# Substitutions in a minibinder directed at PhaE

The starting design is an 83-residue minibinder of three helices, modelled against a largely helical surface of the poly(3-hydroxyalkanoate) polymerase subunit PhaE from unclassified Gammaproteobacteria. Every structure and every effect on binding described here is computed, not measured.

Target sequence: MTTTFDNQADWYSLWIKQSKTFFGATEKNFNGLFTKEPSLGVDEQLQLMRQCLDIFRKQWEFVQLTEEQKAHQVYLRLLKKMYNDACELMFDQWSHRLKQENPIQNINELFDLWLHCCQATYQTTLHSASFQEAYQEWMNAALQFWQSAMPKEKEPS

Starting design: MSEEELQKKLYEKLLEEIKKEGVLVVQLAKESGNKKQTKQLKKQFKKMKKWAKKTAKDEDYPDYVREILKELADFAEEALEEL

Folding the sequences together gives this model.
Amino acid sequence: MTTTFDNQADWYSLWIKQSKTFFGATEKNFNGLFTKEPSLGVDEQLQLMRQCLDIFRKQWEFVQLTEEQKAHQVYLRLLKKMYNDACELMFDQWSHRLKQENPIQNINELFDLWLHCCQATYQTTLHSASFQEAYQEWMNAALQFWQSAMPKEKEPS
Amino acid sequence: MSEEELQKKLYEKLLEEIKKEGVLVVQLAKESGNKKQTKQLKKQFKKMKKWAKKTAKDEDYPDYVREILKELADFAEEALEEL
Repeated sequence: MTTTFDNQADWYSLWIKQSKTFFGATEKNFNGLFTKEPSLGVDEQLQLMRQCLDIFRKQWEFVQLTEEQKAHQVYLRLLKKMYNDACELMFDQWSHRLKQENPIQNINELFDLWLHCCQATYQTTLHSASFQEAYQEWMNAALQFWQSAMPKEKEPS
Repeated sequence: MSEEELQKKLYEKLLEEIKKEGVLVVQLAKESGNKKQTKQLKKQFKKMKKWAKKTAKDEDYPDYVREILKELADFAEEALEEL
């Protein structure tokens, strides 16, 4: 007999696929940083990198979610958190390379960094308390709604 | 469609949504391998099963509500077995 848990989705693969789409949407802006004049100081380069990442972070507001992603409120909540955390991790590592005089030199290196950050962020989120807290909050709200909406035949109105 | 039939469809849809989210959460918990999170999640499914079984025996609720709650309790047990 088939159980409820038999045909499970691969949520990691969905996260990585969406993460590639996020990068692709901003790829032109990222690539522009690698064609800029190389004589800029470290502080000016960091400012340009942050401006580009601010544009990248805003891509969340325009993302096209799959119907599978839209159907799962817990995943949607975690997805937003994971995206923001991955962006922060990417900036931290990207800026660290620049300050160590070992800068990321091209768009392919930056893309590899982004995927690493997405992979690490997925693992961090699964090991954090926030995953279980998101489900607990959703379940409690849903059950409370059920309890308030269910009619009793023999109770006074 | 009668008002009772509409409410039954609503509650069946809510059951389906709870099961969908429950399956997601169980999948992610198993993927993480985090024993503390799994223990807390088992505690939550045990609470859900206990509440649903108790309420399904309360004859102050319509038969269709009680049947849906039996299904919810069965789902909680299935989730506990999966974890």

Helix 1 of the binder runs across the site. L14 and I18 lie against target W146, L24 and L28 meet target W11, and between these pairs E21 hydrogen-bonds to the backbone of target Q73 and V74. Helix 2 follows target F131, Y135 and M139, and the loop after it rests on target M150 to E153. Helix 3 reaches from target W146 to target T4 and F5.

Each round alters the template, the best design so far, and is judged against it. Residues not identified as the target's belong to the binder.

## Round 1: E31P and D60F

Together, E31P and D60F bring a large predicted loss. In the template, E31 of helix 1 hydrogen-bonds to target Y122, while loop residue D60 lies against target K152. The variant cannot be placed reliably, so its contacts are unknown. Proline removes the carboxylate and may distort the helix, but its effect cannot be separated from that of the phenylalanine.

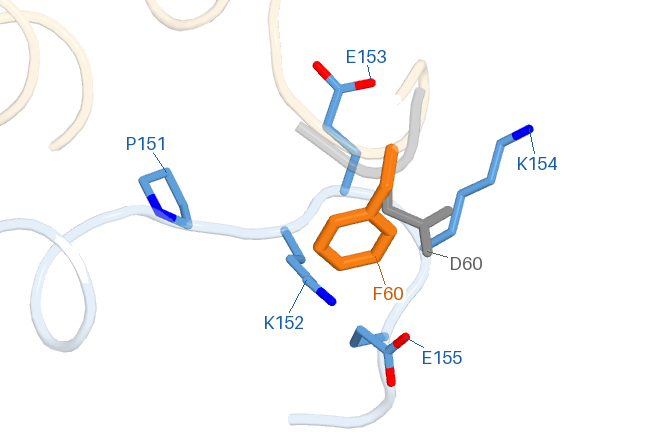
D60F, with the variant laid onto the template's pose, showing the old side chain in gray, the new one in orange and target P151 to E155 in blue. Throughout, dashed lines are the polar contacts of just the one model drawn; a bond that most other predictions lack is treated as absent in the text.

## Round 2: E78W and A79V

With E78W and A79V in helix 3, the design is a far poorer predicted binder. Both original residues touch target F5, and E78 also hydrogen-bonds to target T4. No dependable pose emerges for the variant. Crowding around target F5 is one possible cause, and valine also suits a helix less well than alanine.

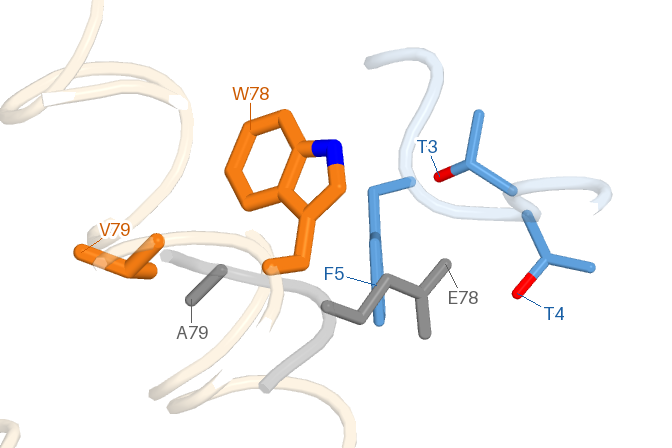
E78W and A79V beside target T3, T4 and F5.

## Round 3: A29V and Q40N

The substitutions A29V and Q40N yield a large predicted gain. In helix 1, valine keeps alanine's contact with target F131 and offers the ring more nonpolar surface. In helix 2, the shorter amide of N40 still meets target Q132 and adds a hydrogen bond to target Y135, which gains another from Q37. A closer fit around these two aromatic residues probably explains the result, although neither substitution is tested alone. Both enter the template.

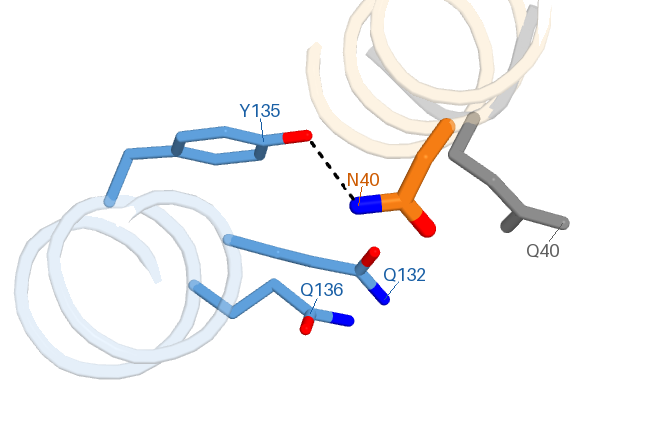
Q40N with target Q132, Y135 and Q136.

## Round 4: Q37P and Q44N

A large predicted loss follows from Q37P and Q44N, both in helix 2. Q37 hydrogen-bonds to target Y135 and to the backbone of target L126 and S128. Proline stays against the tyrosine but retains only the bond made through the backbone. N44 keeps target M139 and no longer reaches target Q136, while N40 loses its bond to target Y135. The pair appears to dismantle a polar network that holds this helix in place.

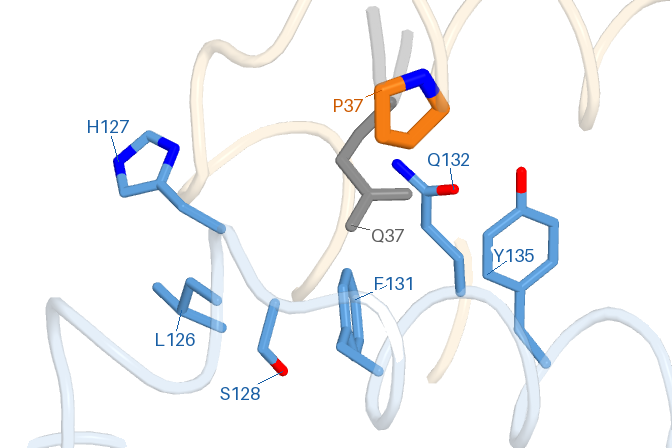
Q37P among target L126, S128, F131 and Y135.

## Round 5: E21R, L41I and K47N

The variant carrying E21R, L41I and K47N is a much poorer predicted binder. In the template, E21 hydrogen-bonds to target H72 and the backbone of target Q73 and V74, L41 touches target Y135, and K47 bonds to target N140. The variant's placement is too uncertain to give new contacts. A carboxylate suits the exposed backbone amides at the start of a helix, and arginine cannot accept their hydrogen bonds, so E21R is a plausible but unproven cause.

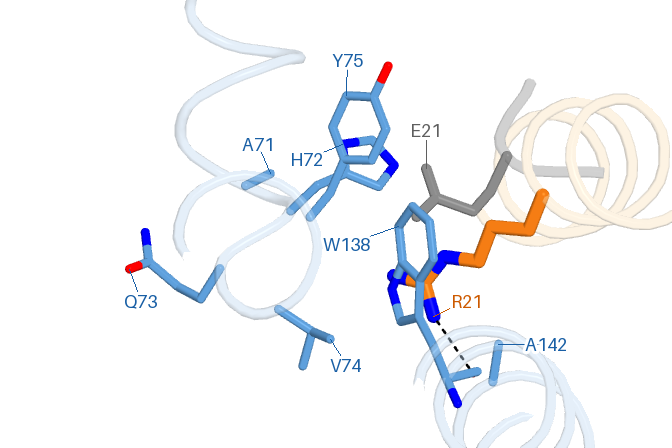
E21R near target H72, Q73, V74 and W138.

## Round 6: Y11I and I68L

Predicted binding is essentially unchanged by Y11I and I68L. In helix 1, Y11 hydrogen-bonds to the backbone of target A149 and touches target M150 and P151, whereas isoleucine settles against target W146 and M150. In helix 3, L68 meets target W146 as I68 does. The tyrosine's hydrogen bond seems dispensable, perhaps offset by the new nonpolar contact. The template stays as it is.

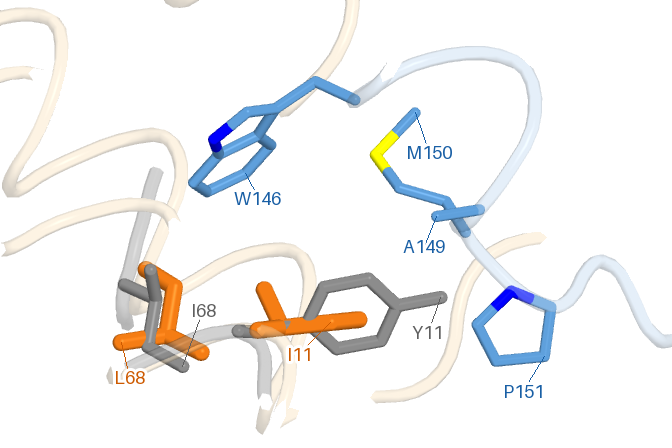
Y11I and I68L with target W146, A149, M150 and P151.

## Round 7: Y11A, E31L and D60Q

Combining Y11A, E31L and D60Q produces a large predicted loss. A11 only grazes target W146 and M150, and L31 cannot make the glutamate's hydrogen bond to target Y122. Neighbouring S32 also loses its backbone bond to target H127. Since Q60 preserves the aspartate's contacts with target K152 and E153, positions 11 and 31 are the likelier sources of the loss.

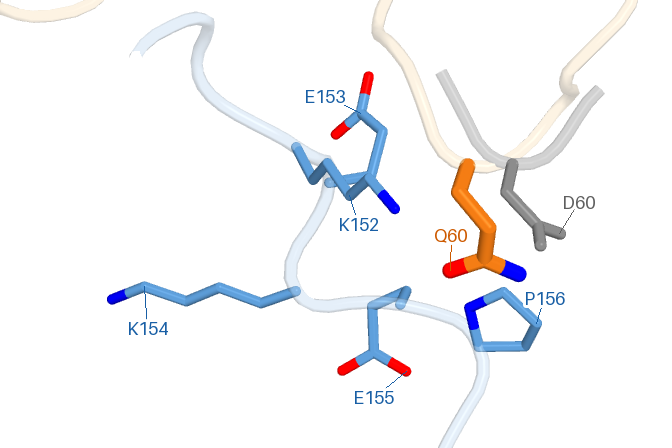
D60Q alongside target K152 to P156.

## Round 8: K19R and A79E

K19R and A79E make the design a poorer predicted binder. K19 in helix 1 scarcely reaches target T4, and arginine finds no lasting partner. A79 rests on target F5, a contact that glutamate gives up and that V23 loses as well. Read with round 2, this suggests that a small nonpolar residue fits best at position 79, though both tests include a second substitution.

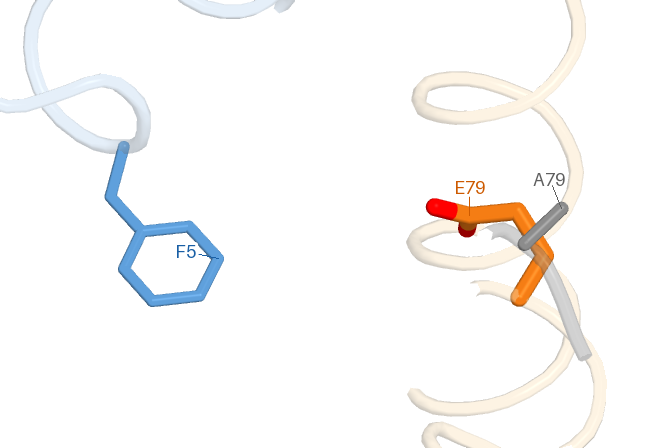
A79E and target F5.

## Round 9: L14I and S32D

The helix 1 pair L14I and S32D gives a large predicted loss. The immediate contacts do not explain it: position 14 still touches target F145 and W146, and position 32 keeps target L126 and H127. Elsewhere, E21 loses its bond to target H72 and V25 parts from target V74 and W138. A β-branched side chain or an added charge may have shifted the helix.

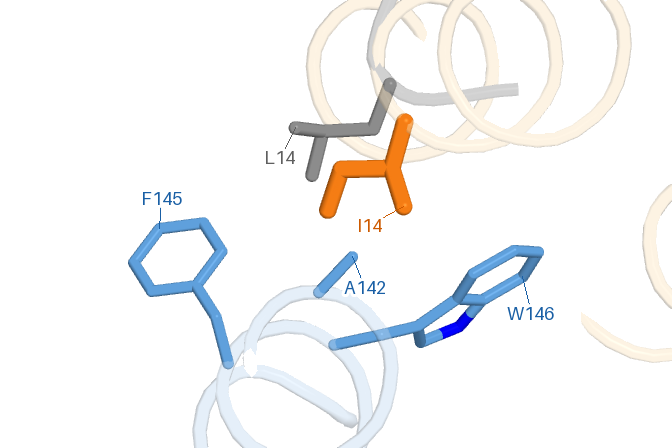
L14I with target A142, F145 and W146.

## Round 10: Y11L, L14A and I68L

With Y11L, L14A and I68L, the design is a better predicted binder. L11 trades the tyrosine's hydrogen bond for nonpolar contact with target W146, A149 and M150. A14 still touches target F145 and W146, L68 remains on target W146, and L10 now reaches target F145. Because I68L also appears in the neutral round 6, the difference probably lies at positions 11 and 14, where a small, helix-favoring alanine may let nearby leucines settle against the rings. All three substitutions join the template.

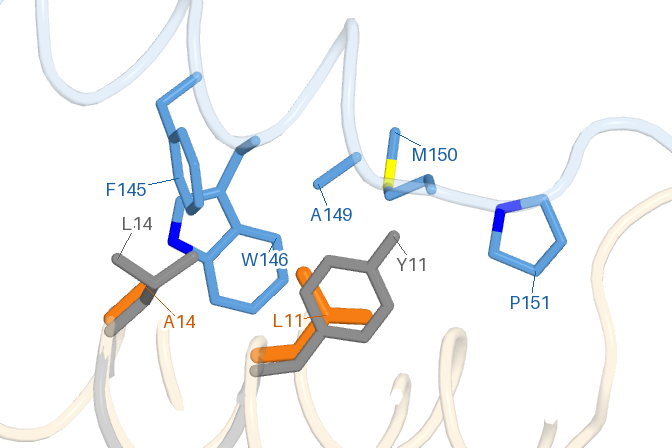
Y11L and L14A beside target F145, W146, A149 and M150.

## Round 11: L28V and N34P

Introducing L28V and N34P results in a predicted loss. L28 in helix 1 spans target W11, L126 and F131, but the shorter valine misses the last of these. L24 also loses target W11 and Y75. In the loop, proline keeps the asparagine's contact with target H127, so looser hydrophobic packing is the more evident explanation, although a stiffer loop could contribute.

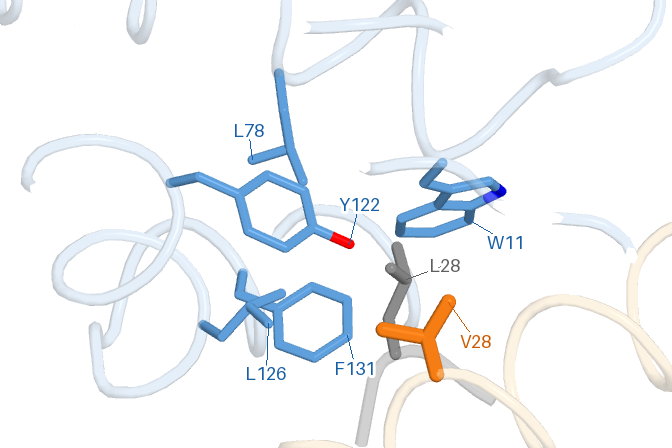
L28V among target W11, Y122, L126 and F131.

## Round 12: E21T, Q27N and S32E

E21T, Q27N and S32E, all in helix 1, leave a far poorer predicted binder. T21 keeps the hydrogen bond to target H72 but not those to the backbone of target Q73 and V74. N27 loses the glutamine's bonds to target A9 and W11. E32 gains a bond to target Q123 while giving up the serine's backbone bond to target H127. Positions 21 and 27 appear to need reach as well as polarity, and an acidic residue at 32 again accompanies a large loss.

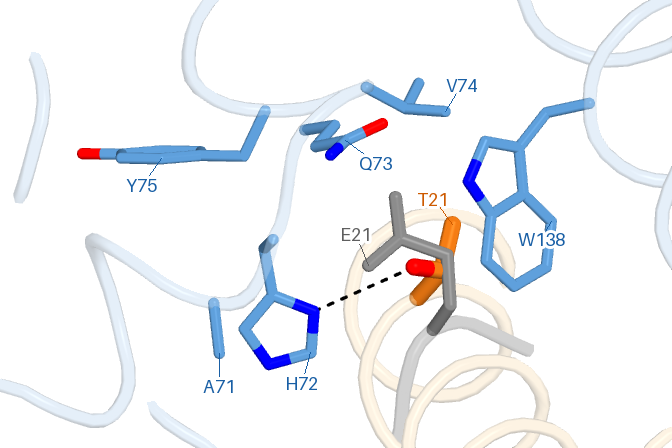
E21T near target H72, Q73, V74 and W138.

## Round 13: Q44M and E78R

Neither a clear predicted gain nor a loss comes of Q44M and E78R. Methionine keeps the glutamine's contacts with target Q136 and M139 and adds target Y135. Arginine drops the glutamate's hydrogen bond to target T4, but stays on target F5 and reaches target T2. Unless opposing effects cancel, both positions tolerate other long, flexible side chains. Neither substitution is retained.

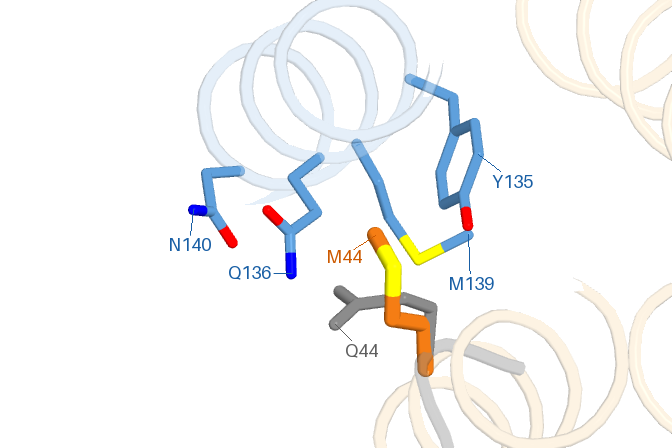
Q44M with target Y135, Q136, M139 and N140.

## Round 14: D60E, Y64T and E82Y

The variant with D60E, Y64T and E82Y is about as good a predicted binder as the template, which it does not replace. Either acid at position 60 only brushes target K152 and E153. In helix 3, T64 gives up a marginal contact with target P151, and Y82 lies on target F5 as E82 does. These positions seem peripheral to the interface.

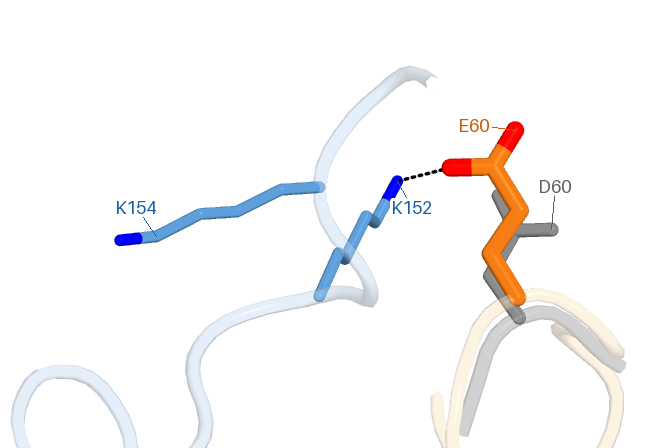
D60E beside target K152 and K154.

## Round 15: L24R and Q27I

A predicted loss accompanies L24R and Q27I. L24 sits among target W11, V74 and Y75, whereas arginine leaves that cluster to hydrogen-bond with target H72 and the backbone of target A71. I27 touches target F5 and Q8 but cannot reproduce the glutamine's bonds to target A9 and W11. The new contacts apparently fail to make up for the old ones.

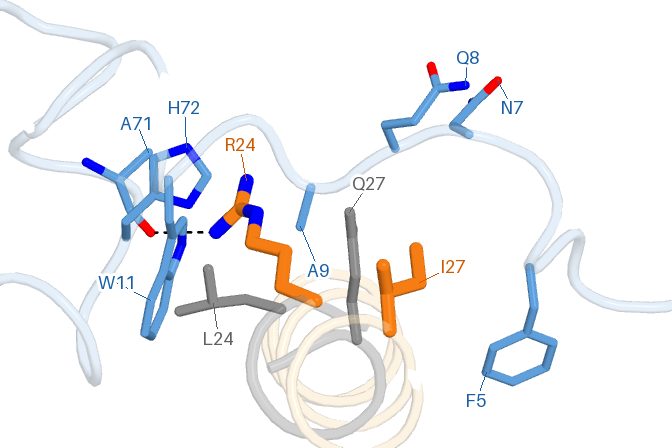
L24R and Q27I with target F5, Q8, A9, W11, A71 and H72.

## Round 16: V23I, N34T and D63Y

Carrying V23I, N34T and D63Y, the design is a poorer predicted binder. In helix 1, I23 keeps target F5 but loses the valine's contact with target T4. T34 still meets target H127, and position 63 in helix 3 has no stable target contact before or after. Q37 loses a hydrogen bond to target Y135, which may matter, but these small changes do not single out a cause.

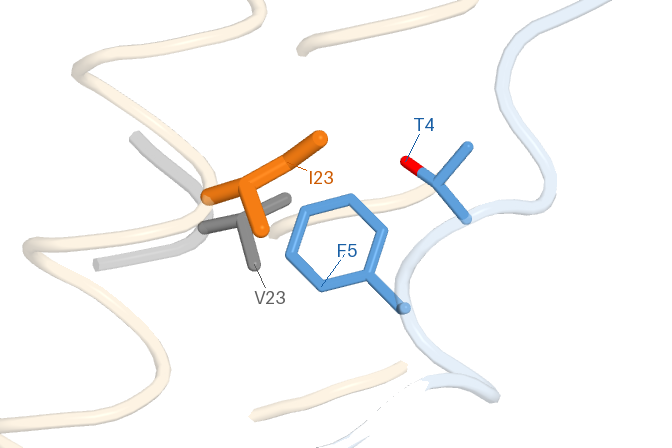
V23I beside target T4 and F5.

## The design with Y11L, L14A, A29V, Q40N and I68L

The best design overall is the template from round 10, which includes the substitutions of round 3. It is a far better predicted binder than the starting design, and its interface is modelled with confidence.

Final design: MSEEELQKKLLEKALEEIKKEGVLVVQLVKESGNKKQTKNLKKQFKKMKKWAKKTAKDEDYPDYVRELLKELADFAEEALEEL

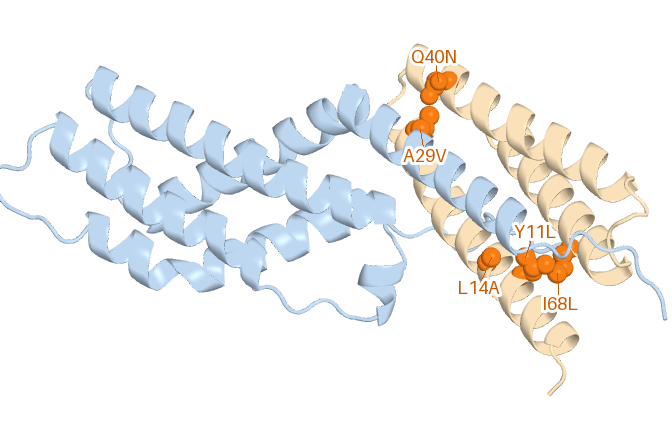
The final complex, with the target in pale blue, the binder in pale orange and the side chains of Y11L, L14A, A29V, Q40N and I68L as orange spheres.

## What the predictions favor

Because substitutions always come in groups, preferences at single positions remain inferences. The predictions favor nonpolar side chains of matched size against the target's aromatic residues: leucine at 11 and 68 with alanine at 14 around target W146, leucine at 24 and 28 against target W11, valine at 29 on target F131, and alanine at 79 beside target F5.

Between these patches, they favor polar side chains of the appropriate length: glutamate at 21 for the backbone of target Q73 and V74, glutamine at 27 for target A9 and W11, glutamate at 31 for target Y122, and Q37 with N40 around target Y135. Positions 44, 60, 64, 78 and 82 allow some variation.

The predictions disfavor proline at helical positions 31 and 37, shorter side chains at 21, 27 and 28, arginine at 21 or 24, an acid at 32, and added bulk or charge at 79.